Scientist: What surface of the target does this binder cover?

Colleague: The target is an acyl carrier protein from Streptomyces. The covered surface is a helical patch of leucine, valine and phenylalanine side chains, bordered by acidic residues. Every structure and binding effect described here is computed, not measured.

Scientist: The target sequence is: MSAMYDRLVDLLVDRFEVDRSEIGPDTRFEDLDMDSLFLVELLLVIQSEFKVDIAEDAATPGDTITAVAELIARESAPAATATTAERA

The starting design, a 92-residue minibinder, is: MSEAELHELMVELYNAMIELIEEIGRYVHHHPSHHHRHHLEEIGRREREFLRTYRRYMGNPGLPVEEKQALLREALHLYRLAKMEFREIRRQ

A model of the two together, with the target as the first chain:
Amino acid sequence: MSAMYDRLVDLLVDRFEVDRSEIGPDTRFEDLDMDSLFLVELLLVIQSEFKVDIAEDAATPGDTITAVAELIARESAPAATATTAERA
Amino acid sequence: MSEAELHELMVELYNAMIELIEEIGRYVHHHPSHHHRHHLEEIGRREREFLRTYRRYMGNPGLPVEEKQALLREALHLYRLAKMEFREIRRQ
Repeated sequence: MSAMYDRLVDLLVDRFEVDRSEIGPDTRFEDLDMDSLFLVELLLVIQSEFKVDIAEDAATPGDTITAVAELIARESAPAATATTAERA
Repeated sequence: MSEAELHELMVELYNAMIELIEEIGRYVHHHPSHHHRHHLEEIGRREREFLRTYRRYMGNPGLPVEEKQALLREALHLYRLAKMEFREIRRQ
């Protein structure tokens, strides 16, 4: 598991009170009863906690925890995304 | 996010909260239990807080975008808490 996956799981458990036993790498957000509105809240919290610029609609309930962790990691990698960030 | 996008999400969220409350009512009607009482009381508190937040948002269109975003985050949080209580009801 990546460090970002572990941080995302901790966030879900600590801030969103998700049962850690229900979370696996193939778990989808809809499996945790998270609809698109839950994801908007989650992505706003992720932006604040991880200091990343992720659109609030970048994920859907059909996405896995792993997929979103990879998204966060991709957007957090300054060498890979530095040119995109300069346009802000 | 733009003010238009915030507004659309707040309206969508209001509709989702109304649908959630109706769904909870149907579930409890078909699965009555003393075990639901605490969870239903929490849901009622979250619904009332949600509606106050929604009215602050809709009744104050001149608020700075940052405050509108904070109200949306608060409303999302309250909706999530209500959904989590309903999840506990269904686990019983």

Each step makes a substitution in the template, the best design so far. What happens with binder substitution R90K?

Colleague: R90, on the binder's third helix, forms a salt bridge with target D33. The prediction is essentially unchanged, so the template stays. Lysine finds no lasting contact, which suggests this bridge matters little here.

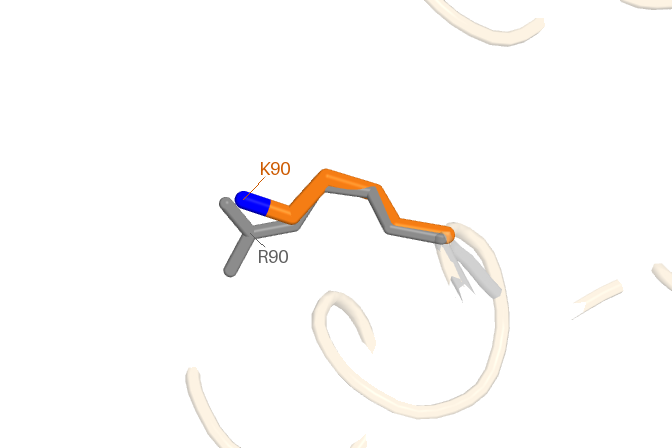
R90K, with the old binder laid onto the new pose, shows the old side chain in gray and the new in orange; target residues, blue in close-ups, are too distant to appear. Dashes in these pictures mark polar contacts in a single prediction; the description keeps to bonds found in a majority of the models.

Scientist: What about L76R?

Colleague: Binder L76, also on the third helix, rests against target L37, V40 and E41. The modelled interaction gets weaker. The variant has no reliable placement, and a plausible cause is the cost of burying a charge against nonpolar side chains.

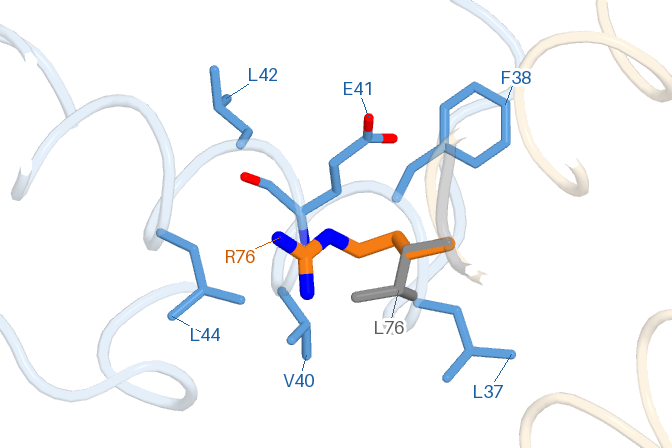
L76R is laid onto the earlier design's pose, near target L37, V40 and E41.

Scientist: And R80K?

Colleague: Binder R80 hydrogen-bonds to the backbone of target R15 and F16, lies against F16 and F38, and pairs with E41. Lysine comes out behind in the prediction. Its pose is uncertain, but positive charge alone appears insufficient here.

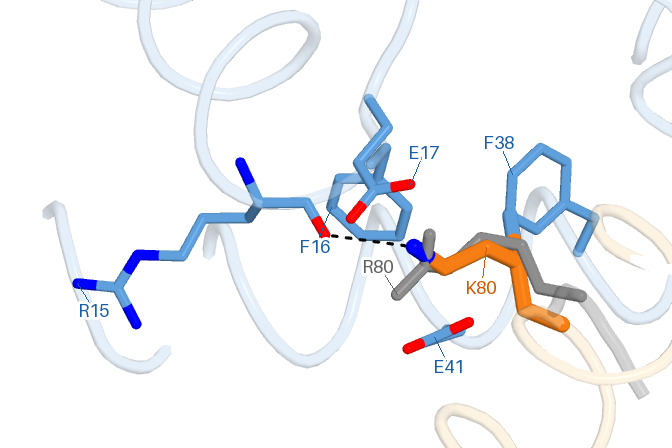
R80K is shown with target R15, F16, F38 and E41.

Scientist: How does L76V fare?

Colleague: It shortens the leucine touching target L37, V40 and E41, and the calculation disfavors it. No dependable pose emerges. Valine is still nonpolar, but may reach less far and suit a helix less well.

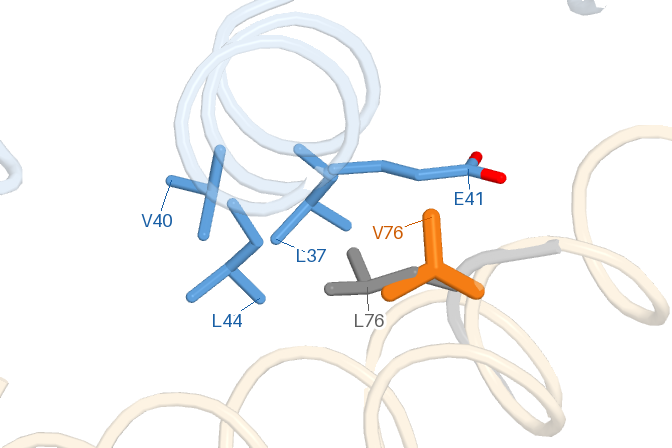
L76V appears beside target L37, V40, E41 and L44.

Scientist: What does E12D do?

Colleague: E12, on the binder's first helix, leans on target L37. Aspartate is predicted to destabilize the complex. The model cannot place this variant with confidence; perhaps glutamate's extra methylene is needed to reach the leucine.

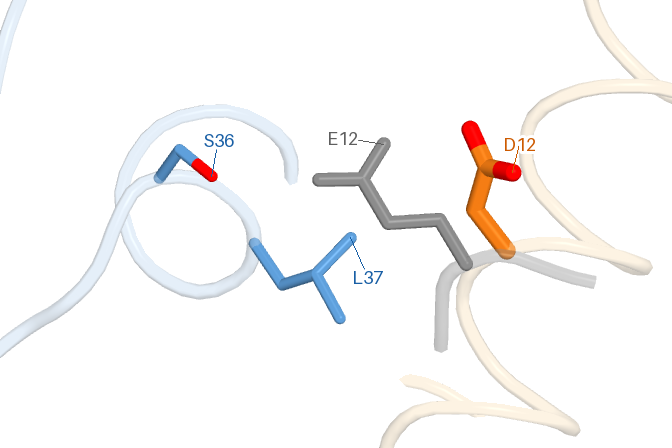
E12D is shown with target S36 and L37.

Scientist: And L76M?

Colleague: Methionine replaces the leucine seated on target L37, V40 and E41, and is computed to be unfavorable. The pose is again unresolved. Taken with valine, this suggests that shape matters as well as hydrophobicity.

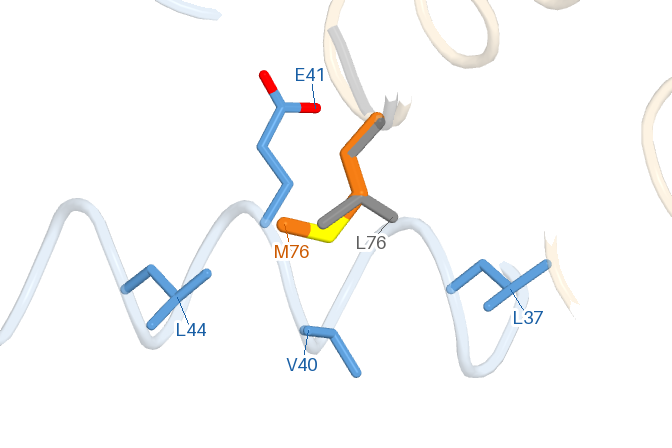
L76M is laid onto the earlier design's pose, beside target L37, V40, E41 and L44.

Scientist: What happens with L13T?

Colleague: Binder L13, on the first helix, only grazes target L37. The modelled interaction gets much stronger, and T13 enters the template. Threonine also just brushes L37, while binder E5 and L9 gain contact with target E56, and binder R80 loses its hydrogen bond to the target F16 backbone. The helix may settle differently, but the contacts at position 13 do not explain so large an effect.

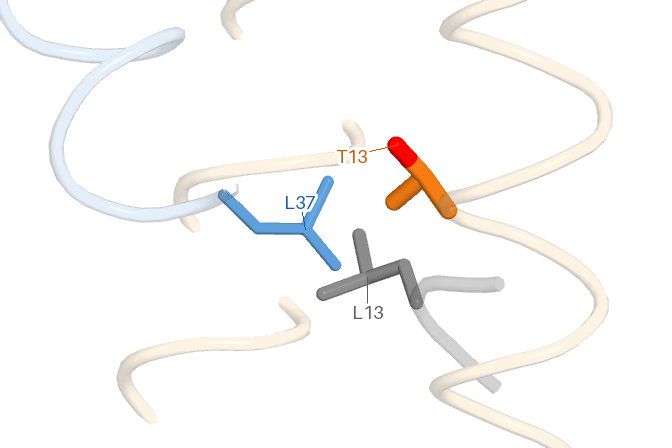
L13T is shown next to target L37.

Scientist: What about E5R?

Colleague: Binder E5 touches target E56, with its negative charge close to both E56 and D57. Arginine comes out ahead in the prediction and is carried forward. It still lies against E56 and now forms a salt bridge with it, probably turning repulsion into attraction.

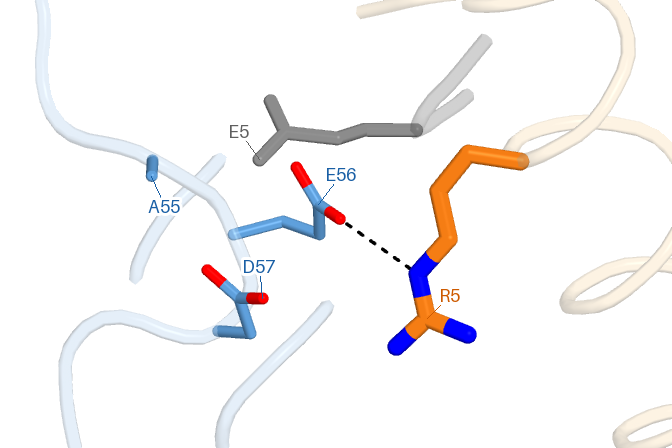
E5R appears with target A55, E56 and D57.

Scientist: How does L76R fare on this template?

Colleague: The leucine still sits on target L37, V40 and E41. Arginine is strongly disfavored by the calculation. There is no trustworthy pose, and the nearby target E41 apparently cannot compensate for putting a charge on this patch.

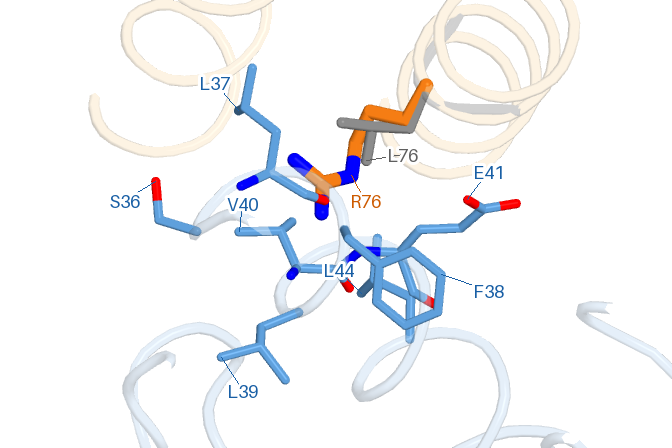
L76R is laid onto the earlier design's pose, among target L37, F38, V40 and E41.

Scientist: And A16L?

Colleague: Binder A16 scarcely reaches target L37. With leucine, the modelled interaction weakens. L16 does press on L37, and binder R73 gains contact with target L44, but binder L9 loses target V40 and E56. The added bulk may nudge the first helix out of position.

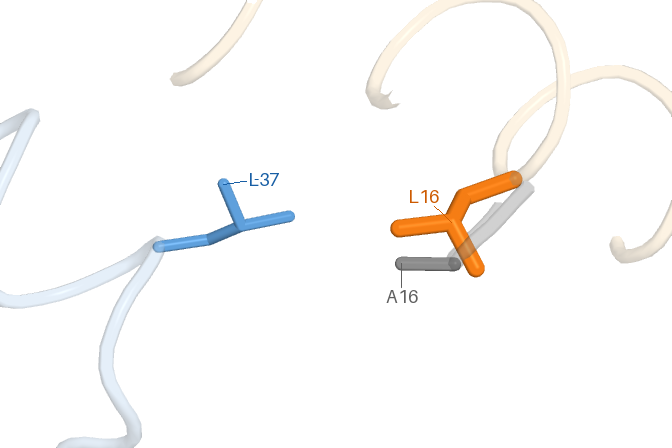
A16L is shown beside target L37.

Scientist: What does R80N do?

Colleague: In this template, binder R80 lies against target F16, F38 and E41, making a salt bridge with E41. Asparagine is predicted to stabilize the complex and joins the template. It keeps the F38 contact and hydrogen-bonds to E41. Binder H77 now meets target F16 and E41, and binder R87 pairs with target E22, so a compact polar residue may let its neighbors fit more closely.

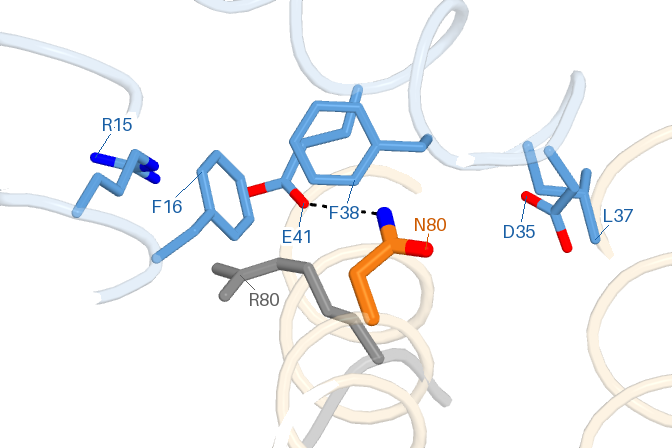
R80N appears with target F16, F38 and E41.

Scientist: What comes of H77S?

Colleague: Binder H77 touches target R15, F16 and E41, and hydrogen-bonds to E41. This step is computed to be unfavorable. Serine hardly contacts E41 and is probably too short to span that surface.

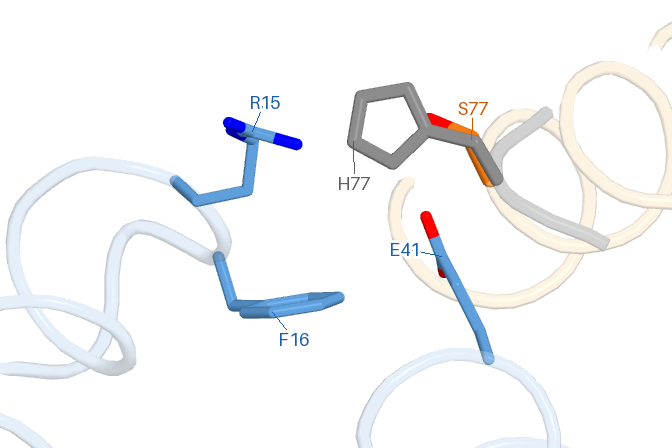
H77S is shown with target R15, F16 and E41.

Scientist: And L76K?

Colleague: Lysine replaces the leucine lying on target L37, V40 and E41, and falls far behind in the prediction. The pose is uncertain, as with arginine, consistent with a site that tolerates charge poorly.

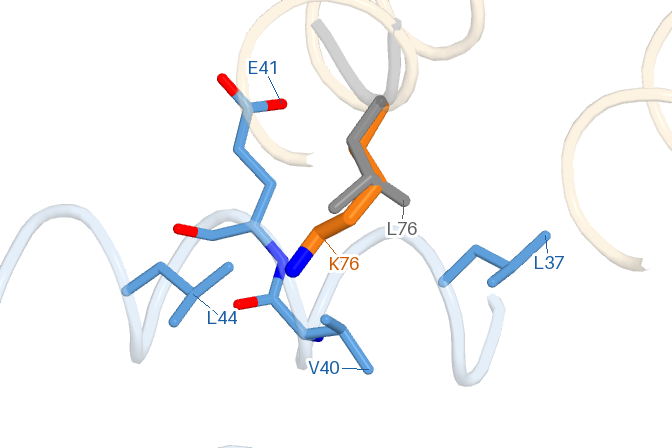
L76K is laid onto the earlier design's pose, near target L37, V40, E41 and L44.

Scientist: How about R87M?

Colleague: Binder R87 forms salt bridges with target E22 and D33, hydrogen-bonds to the L32 backbone, and rests on L32 and D33. The calculation disfavors methionine. Of those contacts, it keeps only the packing against D33. Binder L72 gains contact with target L44, but binder R90 loses its bridge to target D33. Losing the charge pairs is the likely cost.

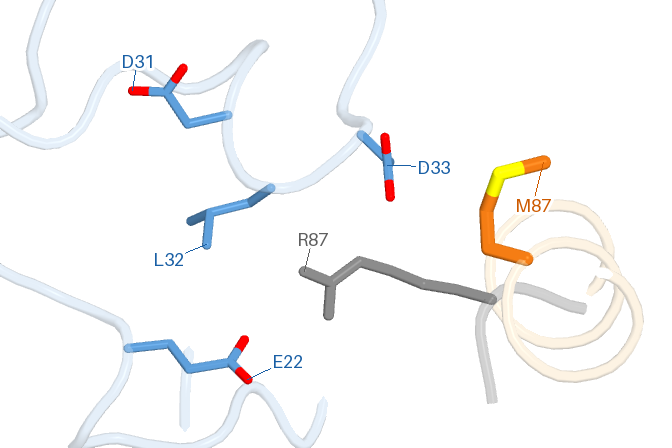
R87M appears with target E22, D31, L32 and D33.

Scientist: What does L76R do with N80 in place?

Colleague: The leucine's target partners remain L37, V40 and E41. Arginine is predicted to destabilize the complex greatly. Once more no reliable pose emerges, so the preference for leucine seems to hold across templates.

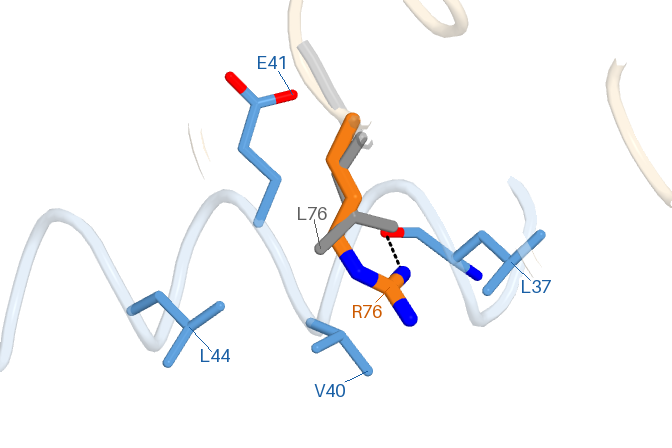
L76R is shown with target L37, V40, E41 and L44.

Scientist: And H77R?

Colleague: The histidine spans target R15, F16 and E41, with a hydrogen bond to E41. The modelled interaction gets weaker. Arginine touches only E41, without that bond. Since serine also loses these contacts, the histidine ring probably supplies a fit that neither a short nor a long polar side chain matches.

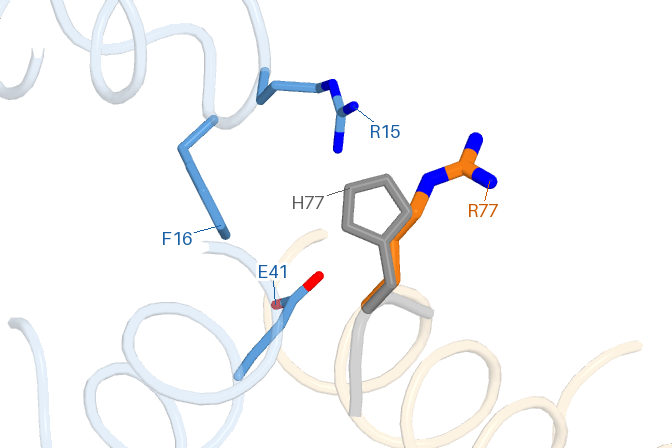
H77R appears beside target R15, F16 and E41.

Scientist: What happens with N80H?

Colleague: Binder N80 touches target F38 and hydrogen-bonds to E41. Histidine is computed to be highly unfavorable. It keeps both contacts and adds a hydrogen bond to the F38 backbone, yet binder R87 loses its hold on target D33 and its bond to the L32 backbone. Accommodating the ring may shift the helix at R87's expense.

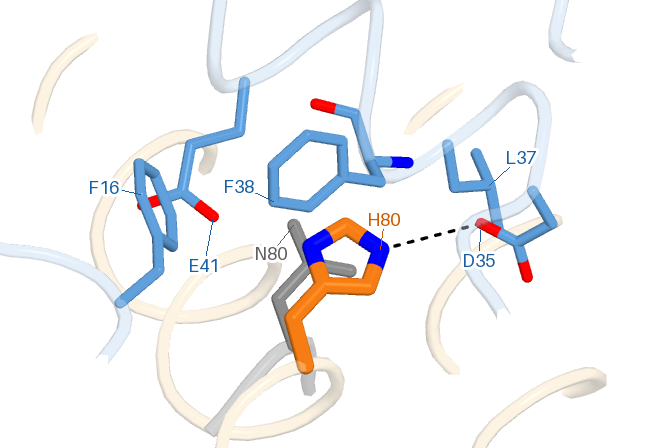
N80H is shown with target F16, F38 and E41.

Scientist: And N80F?

Colleague: Phenylalanine replaces the asparagine that contacts target F38 and E41, and it comes out behind in the prediction. It lies against target F16 and F38 but cannot hydrogen-bond to E41. Binder Q69 gains contact with target L44, while binder R87 and R91 lose their bridges to target E22, and R87 stops packing against target L32. Bulk here again seems to disturb contacts farther along the helix.

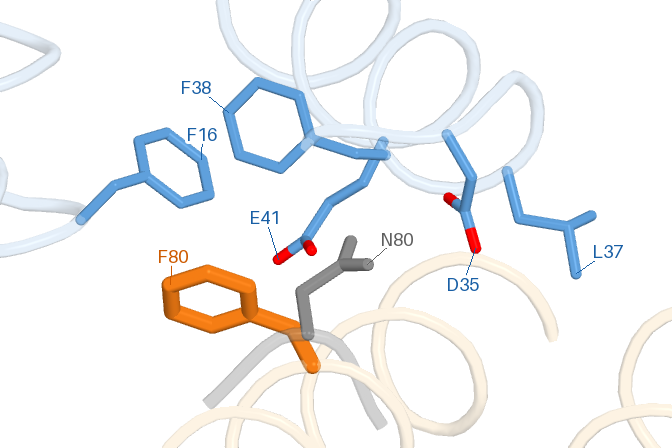
N80F appears with target F16, F38 and E41.

Scientist: Which design is best overall?

Colleague: The one carrying L13T, E5R and R80N, which comes out far ahead of the start in the prediction and has a confidently modelled interface. Its sequence is: MSEARLHELMVETYNAMIELIEEIGRYVHHHPSHHHRHHLEEIGRREREFLRTYRRYMGNPGLPVEEKQALLREALHLYNLAKMEFREIRRQ

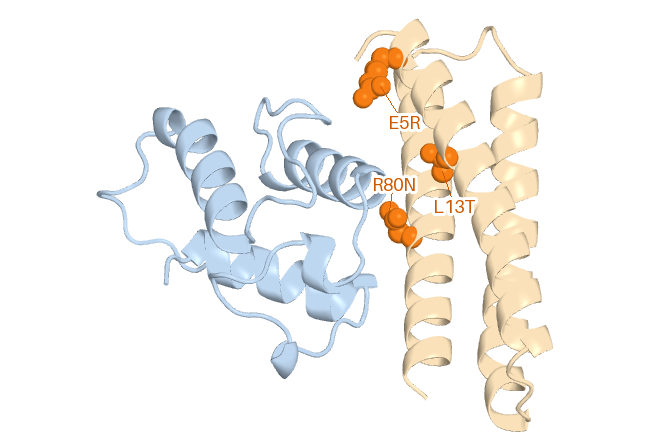
The whole final complex shows the target in pale blue and the binder in pale orange, with the side chains from E5R, L13T and R80N as orange spheres.

Scientist: So what does this target want from a binder?

Colleague: The predictions favor a snug nonpolar center with positive charges facing the acidic rim. On the binder's third helix, that means leucine at 76 against target L37 and V40, histidine at 77 against target F16 and E41, and a compact asparagine at 80 against target F38 and E41. Arginine at 87 pairs with target E22 and D33. Binder Y79 and K83 engage target D35, and binder R91 reaches target E22, though no step tests those three.

On the first helix, the predictions favor arginine at 5 facing target E56, glutamate over aspartate at 12, alanine over leucine at 16, and threonine at 13, for reasons the contacts leave unclear. They disfavor charge or altered shape at 76, serine or arginine at 77, lysine or a ring at 80, and methionine in place of the charge at 87. They also warn against extra bulk that gains a local contact while costing others elsewhere.